Designing a nanobody against a DUF5655 domain-containing protein

The target is a DUF5655 domain-containing protein from an unclassified Cenarchaeum: MNSFELFRSRCDSKAQVHIDRTRRFCLSLGDSVVESVRAHRIVYGKGMTMRWFVDVCPGEDSTTIKIQQGRRDEPLIVVIPYKDDISAVFPQIKTAYCTLH

The starting nanobody, numbered sequentially rather than by an antibody scheme, is: EVQLVESGGGVVQPGGSLRLSCAASGSTSSIDVMEWYRQAAGIERELIATITYDGFPMYVDSVKGRFTISRDNSENTMYLQMNSLRAEDTGLYYCAAKVFGGPSEKLYWGQGTLVTVSS

In silico complex, binder last:
Amino acid sequence: MNSFELFRSRCDSKAQVHIDRTRRFCLSLGDSVVESVRAHRIVYGKGMTMRWFVDVCPGEDSTTIKIQQGRRDEPLIVVIPYKDDISAVFPQIKTAYCTLH
Amino acid sequence: EVQLVESGGGVVQPGGSLRLSCAASGSTSSIDVMEWYRQAAGIERELIATITYDGFPMYVDSVKGRFTISRDNSENTMYLQMNSLRAEDTGLYYCAAKVFGGPSEKLYWGQGTLVTVSS
Repeated sequence: MNSFELFRSRCDSKAQVHIDRTRRFCLSLGDSVVESVRAHRIVYGKGMTMRWFVDVCPGEDSTTIKIQQGRRDEPLIVVIPYKDDISAVFPQIKTAYCTLH
Repeated sequence: EVQLVESGGGVVQPGGSLRLSCAASGSTSSIDVMEWYRQAAGIERELIATITYDGFPMYVDSVKGRFTISRDNSENTMYLQMNSLRAEDTGLYYCAAKVFGGPSEKLYWGQGTLVTVSS
């Protein structure tokens, strides 16, 4: 079982919907997308140096999404309750991915 | 803060093997990605291998099939197994660690360990 499958198996079904959809979206952005799975969150980055652009942290009632805004800027933090559609944050994730050099 | 110390460098004949280690200390739970770089005399330091927190390795073409990067998060240590060494692999090898999720990306460096491949 790979690292994502292990992480997913520890999530309840509502969190699984959020992380599955976000993963599919992030991986679709390009062949250079790299996934780094932590105990409680998943980080997506670009290229071999893994320039991070989104951090995905499922919690008890919501998923917290941190989005890279560039050098010296604080990340954008978006909290998406499980009742809400996680795809609402995807345009902001794509913008972060596309502005990485 | 994160401190990195490389070890395992030395002198080896062409075709030989070496295993480099990079021991991390300090705020090690914050480390996301670890990397190996090498620097030959008169050349810019180059990235040669990267490993994610969960162990997914990436390599530049010049070392694929000969070098293996690995990490042990319980020991806060990264390794580089170097096989089939060539004279062109001679250089100073640096480990680096990246921390994500903060206001800016932070990259920490070791002091380097020297690898010499010569007959």

All structures and effects on binding described here are computed predictions, not measurements.

What does T50Y do in the binder's CDR2, where Thr50 hydrogen-bonds to the backbone of target Met48? The variant is predicted to bind far worse than the start, which remains the incumbent, or best design so far. No reliable pose emerges, but a tyrosine ring is probably too large for a site so near the target's main chain.

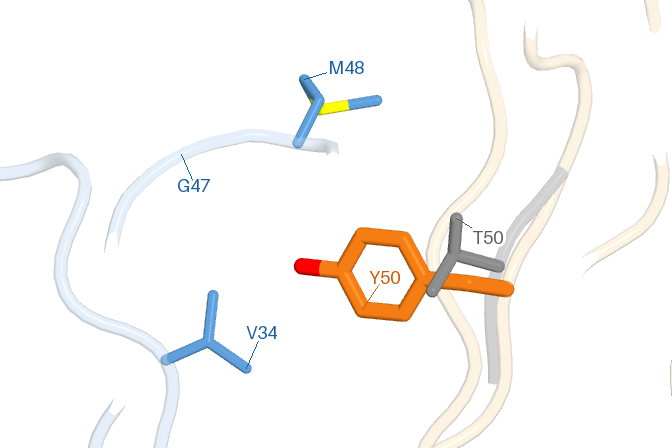
T50Y beside target Val34, Gly47 and Met48, with the old side chain gray, the new one orange and target residues blue. Only one of the repeated predictions is pictured each time, with dashes for its possible hydrogen bonds; the description keeps to bonds found in a majority of the models.

Binder Val33, in CDR1, rests against target Met50, so how does V33W fare? Predicted affinity decreases sharply. The variant cannot be placed on the target with confidence, which suggests that an indole does not fit the space valine fills.

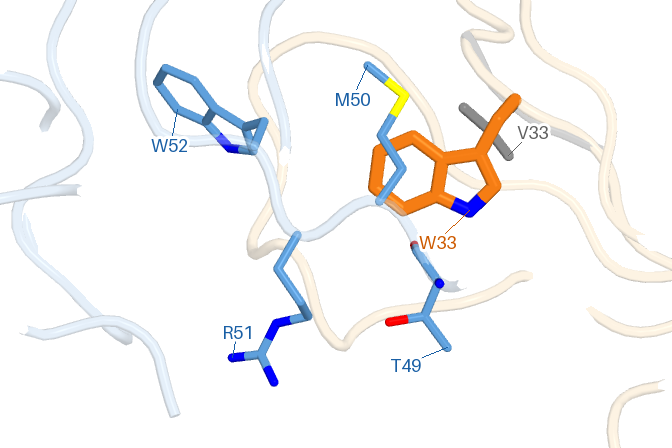
V33W laid onto the incumbent's pose, with target Thr49, Met50, Arg51 and Trp52.

In the binder's CDR3, Gly102 grazes target Trp52 and Pro75, Pro103 grazes target Glu74 and Pro75, and Ser104 has no lasting contact. What follows from G102D, P103L and S104G together? The design is predicted to bind better and becomes the incumbent. Leu103 packs against target Glu74, the Gly104 backbone hydrogen-bonds to target Trp52, and Asp102 lightly meets target Asp73 through Pro75. A more flexible loop may settle closer to the target, though no single change can take the credit.

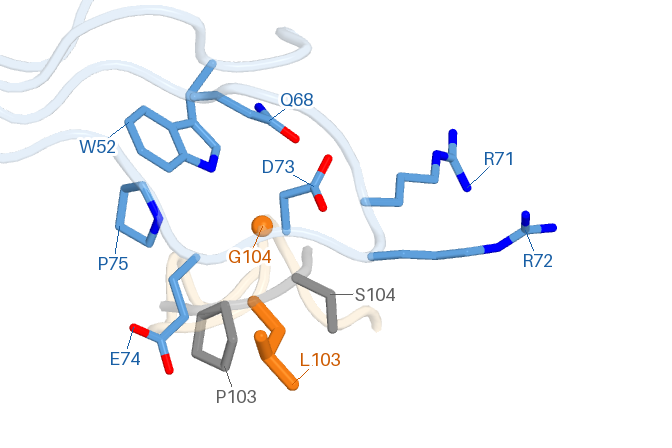
P103L and S104G near target Trp52, Gln68 and Arg71 through Pro75.

How do S30R, Y53Q and G101D combine? Binder Tyr53 lies against target Arg38 and bonds through its backbone to target Ser36, while Ser30 and Gly101 only brush target Arg38 and Trp52, respectively. Predicted affinity is much lower, and all three are dropped. Losing the ring at position 53 is a plausible cause, but there is no dependable pose to check.

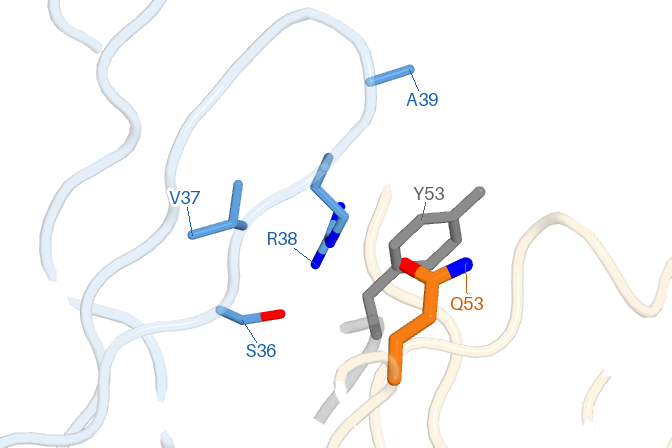
Y53Q with target Ser36, Val37, Arg38 and Ala39.

What if only Y53W is made, at that same tyrosine between target Ser36 and Arg38? The variant is predicted to bind worse. Trp53 still meets Arg38 but lacks the backbone hydrogen bond to Ser36, which binder Asp54 now leans on. The larger ring may shift CDR2 into a less favorable position.

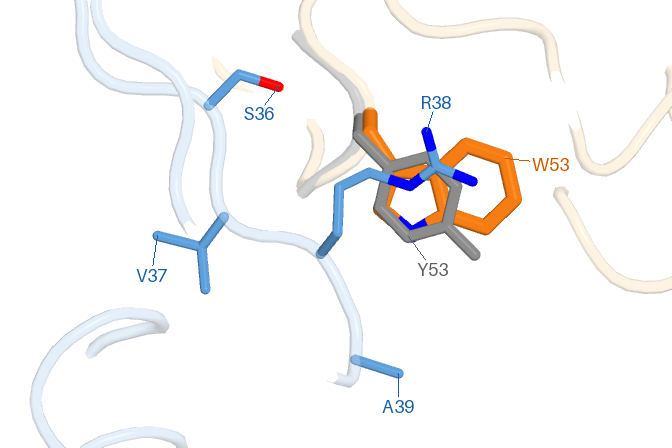
Y53W beside target Ser36 through Ala39.

Binder Glu105 lies against target Arg51 and forms a salt bridge with it. What happens when E105D shortens it by one carbon? Predicted affinity increases, and the change is kept. Asp105 gives up the bridge and only skims target Trp52, but binder Asp102 gains a salt bridge with target Lys66. The backbone hydrogen bond to Trp52 passes from binder Gly104 to Gly101, while binder Asp54 gains contact with target Ser36 and binder Leu47 loses target Thr49. The benefit seems to come from the loop rearranging around the shorter residue.

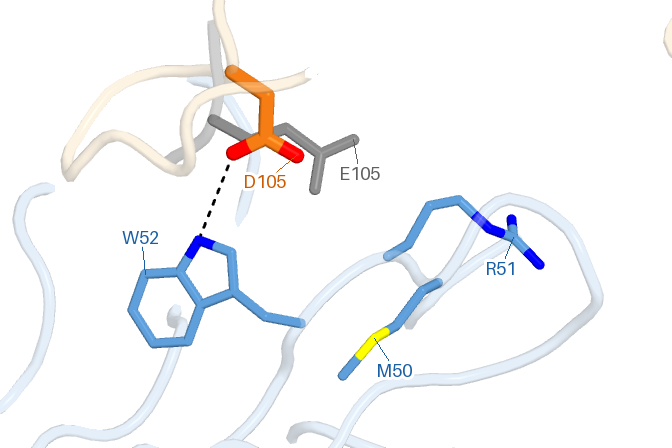
E105D with target Met50, Arg51 and Trp52.

What comes of I31L with F100Y, given that the Ile31 backbone bonds to target Arg38 and Phe100 nestles among target Val43, Met50 and Trp52? This pair is predicted to bind worse than the incumbent. Leu31 hardly reaches Arg38, Tyr100 trades packing against Met50 for a hydrogen bond to its backbone, and binder Gly101 loses its bond to Trp52. A hydroxyl may suit this hydrophobic patch poorly, although either change could be responsible.

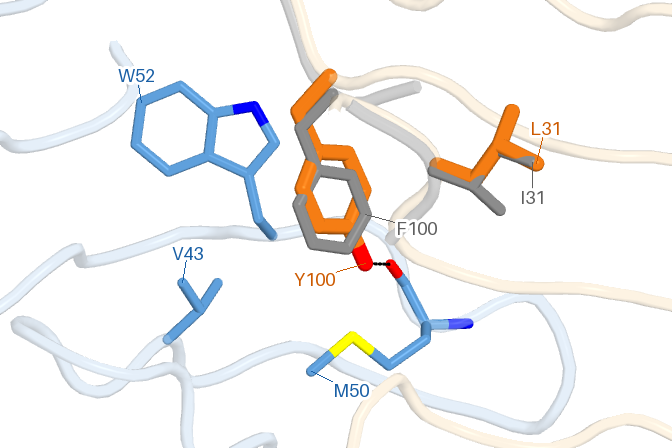
F100Y and I31L, with target Val43, Met50 and Trp52.

Binder Glu35 only just reaches target Thr49, and binder Leu107 makes no stable contact. Where do E35Y and L107E lead? Predicted affinity is higher, so both pass into the incumbent. Tyr35 lies against Thr49 and hydrogen-bonds to its backbone, although binder Gly101 loses its bond to target Trp52. Glu107 stays off the target, making the tyrosine's ring and hydroxyl the likelier explanation, but the round does not separate the two changes.

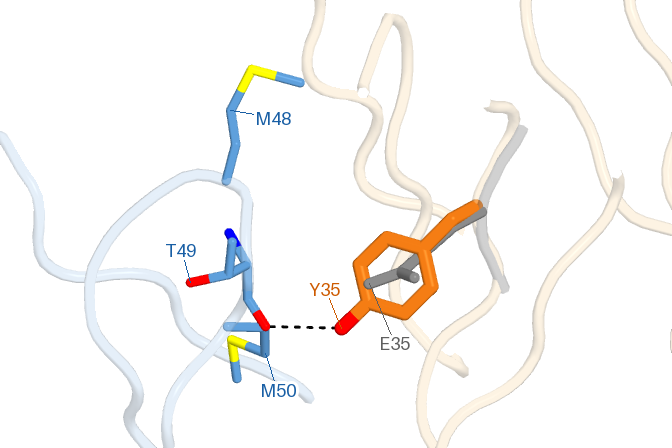
E35Y next to target Met48, Thr49 and Met50.

What is the effect of I31T, at the isoleucine whose backbone bonds to target Arg38? Predicted affinity is about the same, and the incumbent stays. Thr31 has no persistent contact, binder Ser29 also loses its backbone bond to Arg38, and binder Leu103 leaves target Asp73. These contacts apparently contribute little.

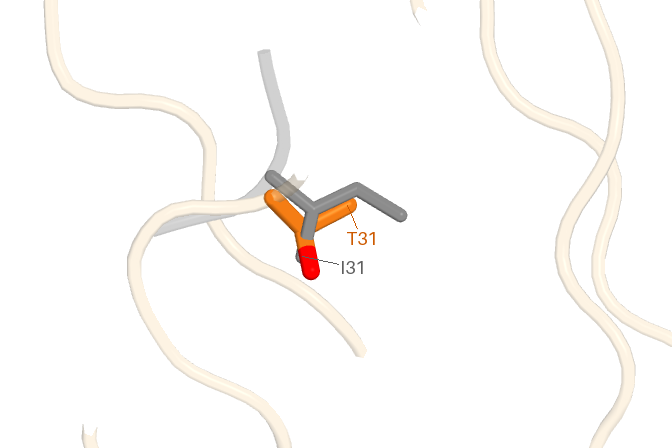
I31T, with no target residue close enough to be drawn.

Binder Tyr53 now simply rests on target Arg38, so what does removing its hydroxyl with Y53F do? The variant is predicted to bind about as well, and tyrosine is retained. Phe53 makes the same contact, suggesting that what matters is the six-membered ring, a common partner for arginine's flat, charged end.

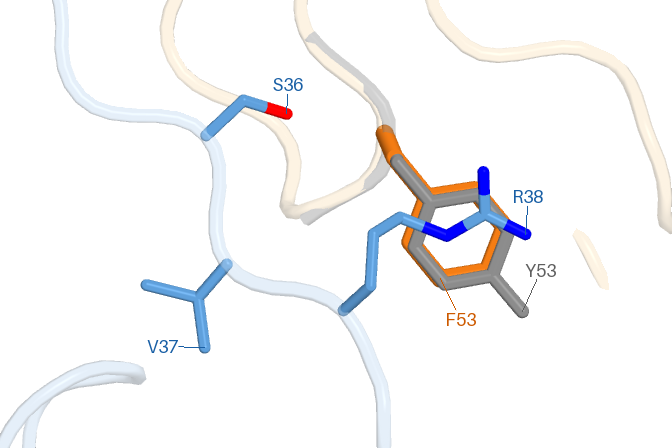
Y53F with target Ser36, Val37 and Arg38.

How about I31D and Y53D, at two binder residues that meet target Arg38, one by its backbone and one by its ring? Predicted affinity decreases steeply. Asp31 and binder Phe100 come against Arg38, but Asp53 makes only faint contact. Arg38 loses its salt bridge with binder Asp32 and its bond to binder Ser29, and binder Asp54 slips off target Ser36. Extra acids near an arginine may disrupt an existing pairing without replacing what a ring provides.

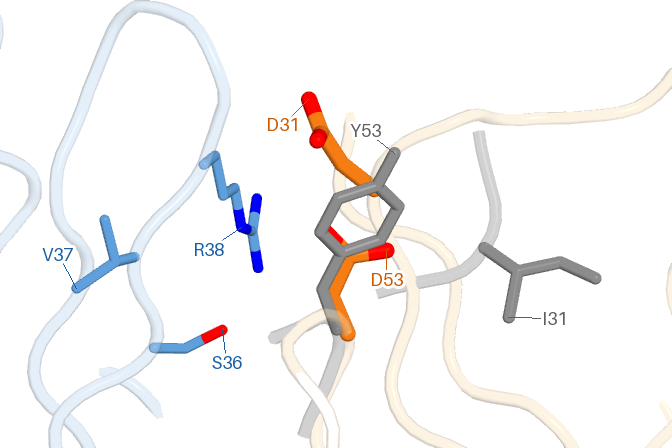
Y53D and I31D near target Ser36, Val37 and Arg38.

Binder Thr50 both touches target Met48 and bonds to its backbone, while Gly101 skims target Trp52. What do T50L and G101L bring? The design is predicted to bind worse. Leu50 keeps the packing but cannot form the hydrogen bond, and binder Val60 loses Met48. Leu101 gains a backbone bond to Trp52, while binder Asp102 ends up near the like charge of target Glu74. A need for a small polar residue at position 50 would fit both this round and T50Y, though Leu101 may share the blame.

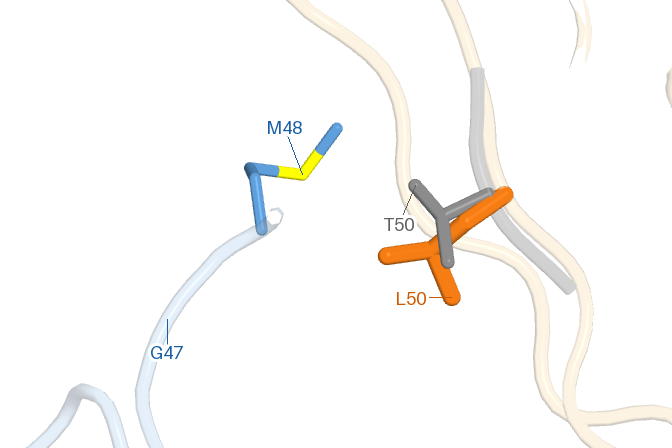
T50L beside target Gly47 and Met48.

What does Y35W do where Tyr35 contacts target Thr49 and bonds to its backbone? Predicted affinity is far lower. Trp35 still touches Thr49 but bonds to the backbone of target Met48 instead. Binder Lys98 moves its hydrogen bond from Thr49 to target Met50, and binder Phe100 loses its packing with target Val43 and Met50. The bulkier ring appears to push its neighbors out of register.

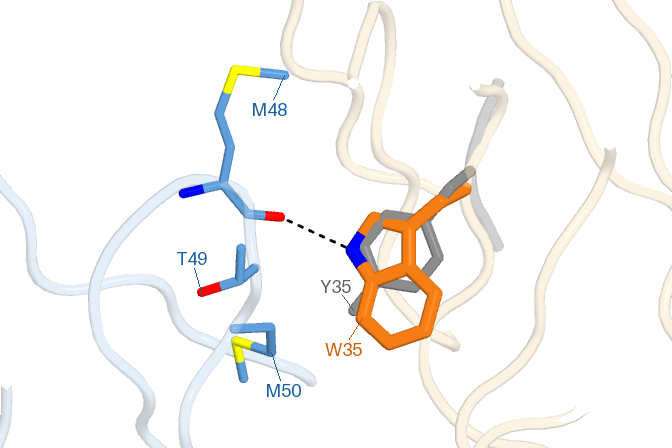
Y35W with target Met48, Thr49 and Met50.

Binder Tyr53 sits on target Arg38, Met58 lies against target Val34 and Met48, and Asp105 now hydrogen-bonds to target Trp52. How do Y53E, M58T and D105L fare together? The variant is predicted to bind much worse. It has no trustworthy pose, so the cause is uncertain, but each change removes something in use: a ring, a long hydrophobic side chain and a hydrogen-bond acceptor.

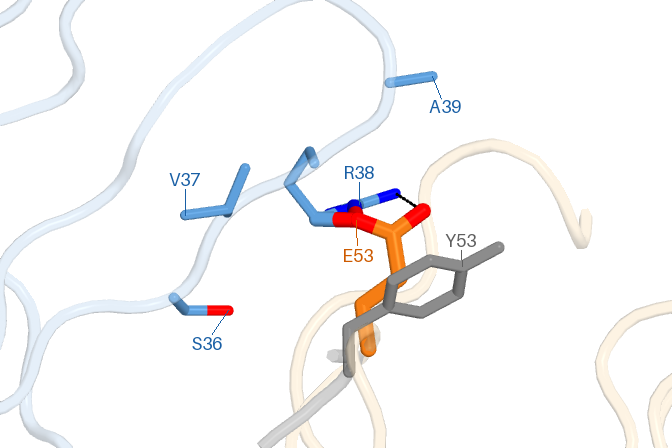
Y53E beside target Ser36 through Ala39.

What happens with D54G? Binder Asp54 fits against target Ser3, Ser36 and Val37, hydrogen-bonding to Ser3 and to the Val37 backbone. Without its side chain, predicted affinity decreases. Gly54 offers only a backbone bond to Ser3, and binder Leu103 loses target Asp73. The short carboxylate probably anchors CDR2 among these polar groups.

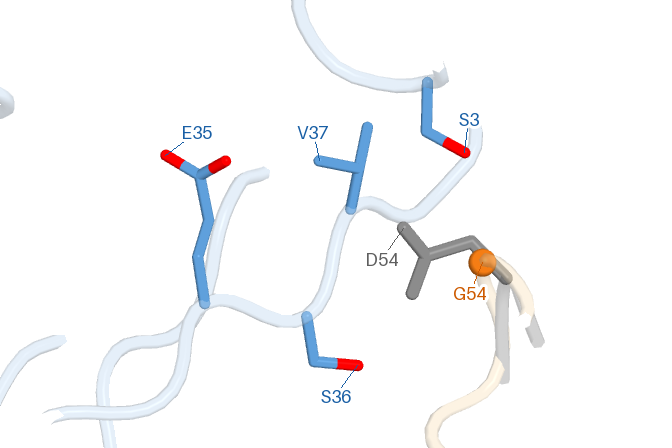
D54G with target Ser3, Glu35, Ser36 and Val37.

Binder Thr52 touches target Ser36, so what does T52H do? The design is predicted to bind worse. His52 hydrogen-bonds to Ser36 and packs against it and target Val34 and Met50, yet binder Asp54 loses its bond to target Ser3 and its contact with Ser36. The added contacts seemingly fail to repay the disturbance to that neighbor.

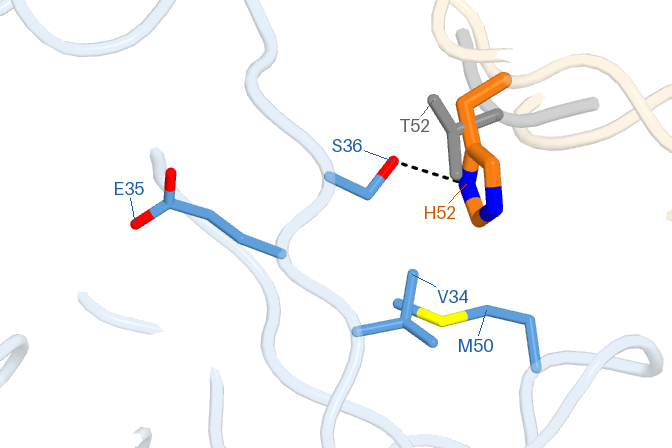
T52H among target Val34, Glu35, Ser36 and Met50.

What results from Y53W, M58Y and G101W, where Tyr53 meets target Arg38, Met58 meets target Val34 and Met48, and Gly101 brushes target Trp52? Predicted affinity decreases greatly. Trp53 and Tyr58 keep those partners, and Tyr58 adds a bond to the backbone of target Glu35. Trp101 spreads over target Trp52, Asp55, Lys66 and Pro75, bonding to Asp55. However, Arg38 exchanges binder Ser29 and Asp32 for binder Phe100 and Asp102. The combined bulk may distort the interface, and Y53W is already unfavorable alone.

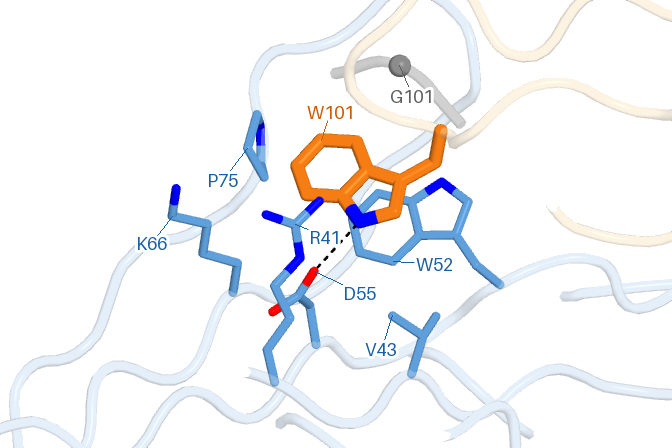
G101W with target Arg41, Val43, Trp52, Asp55, Lys66 and Pro75.

How does Y53F do alongside G101E, with Tyr53 again starting on target Arg38 and Gly101 at the edge of target Trp52? Predicted affinity is essentially unchanged, and neither is adopted. Phe53 and Glu101 mirror the old contacts. Binder Leu103 gains target Arg72 while binder Asp102 nears the negative charge of target Glu74, effects that may be small or may cancel.

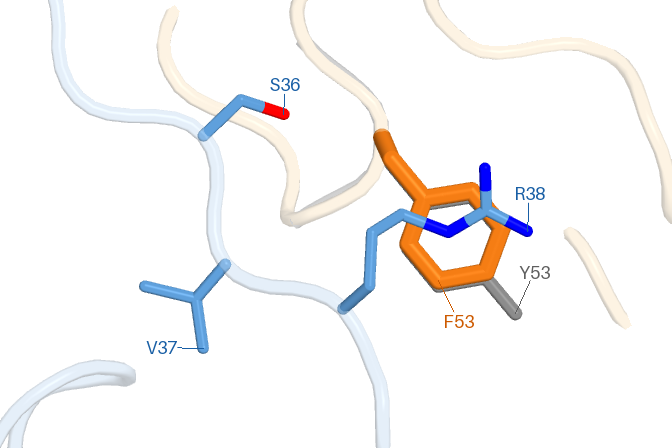
Y53F next to target Ser36, Val37 and Arg38.

The best design of the series carries E35Y, G102D, P103L, S104G, E105D and L107E. It has a confidently modelled interface and is predicted to bind far better than the start: EVQLVESGGGVVQPGGSLRLSCAASGSTSSIDVMYWYRQAAGIERELIATITYDGFPMYVDSVKGRFTISRDNSENTMYLQMNSLRAEDTGLYYCAAKVFGDLGDKEYWGQGTLVTVSS

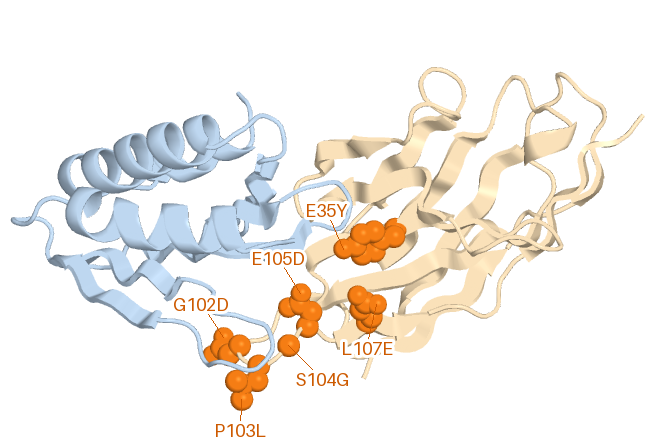
The whole final complex, with the target pale blue, the binder pale orange and side chains that differ from the start as orange spheres.

The predictions favor a binder that grips target Met48, Thr49 and Met50 with both hydrophobic packing and hydrogen bonds to their backbone. Binder Val33, Leu47, Met58 and Val60 supply packing, while Tyr35, Thr50 and Lys98 supply the bonds. Size matters here: positions 33 and 50 do best small, and position 35 suits tyrosine but not tryptophan. Nearby, binder Phe100 gives target Val43, Met50 and Trp52 a nonpolar ring.

Around target Ser3 and Ser36 through Arg38, the favored binder has a compact Thr52, tyrosine or phenylalanine at 53, aspartate at 54, and Asp32 paired with the arginine. In CDR3, the preferred arrangement sets Asp102 against target Lys66, Leu103 against target Asp73 and Glu74, and, after a flexible Gly104, a short Asp105 against target Trp52. Binder position 31 tolerates threonine, and 101 tolerates glutamate. The predictions argue against oversized rings at snug sites, polar or acidic replacements for the ring at 53, and new contacts gained by displacing binder Asp32, Asp54 or Phe100.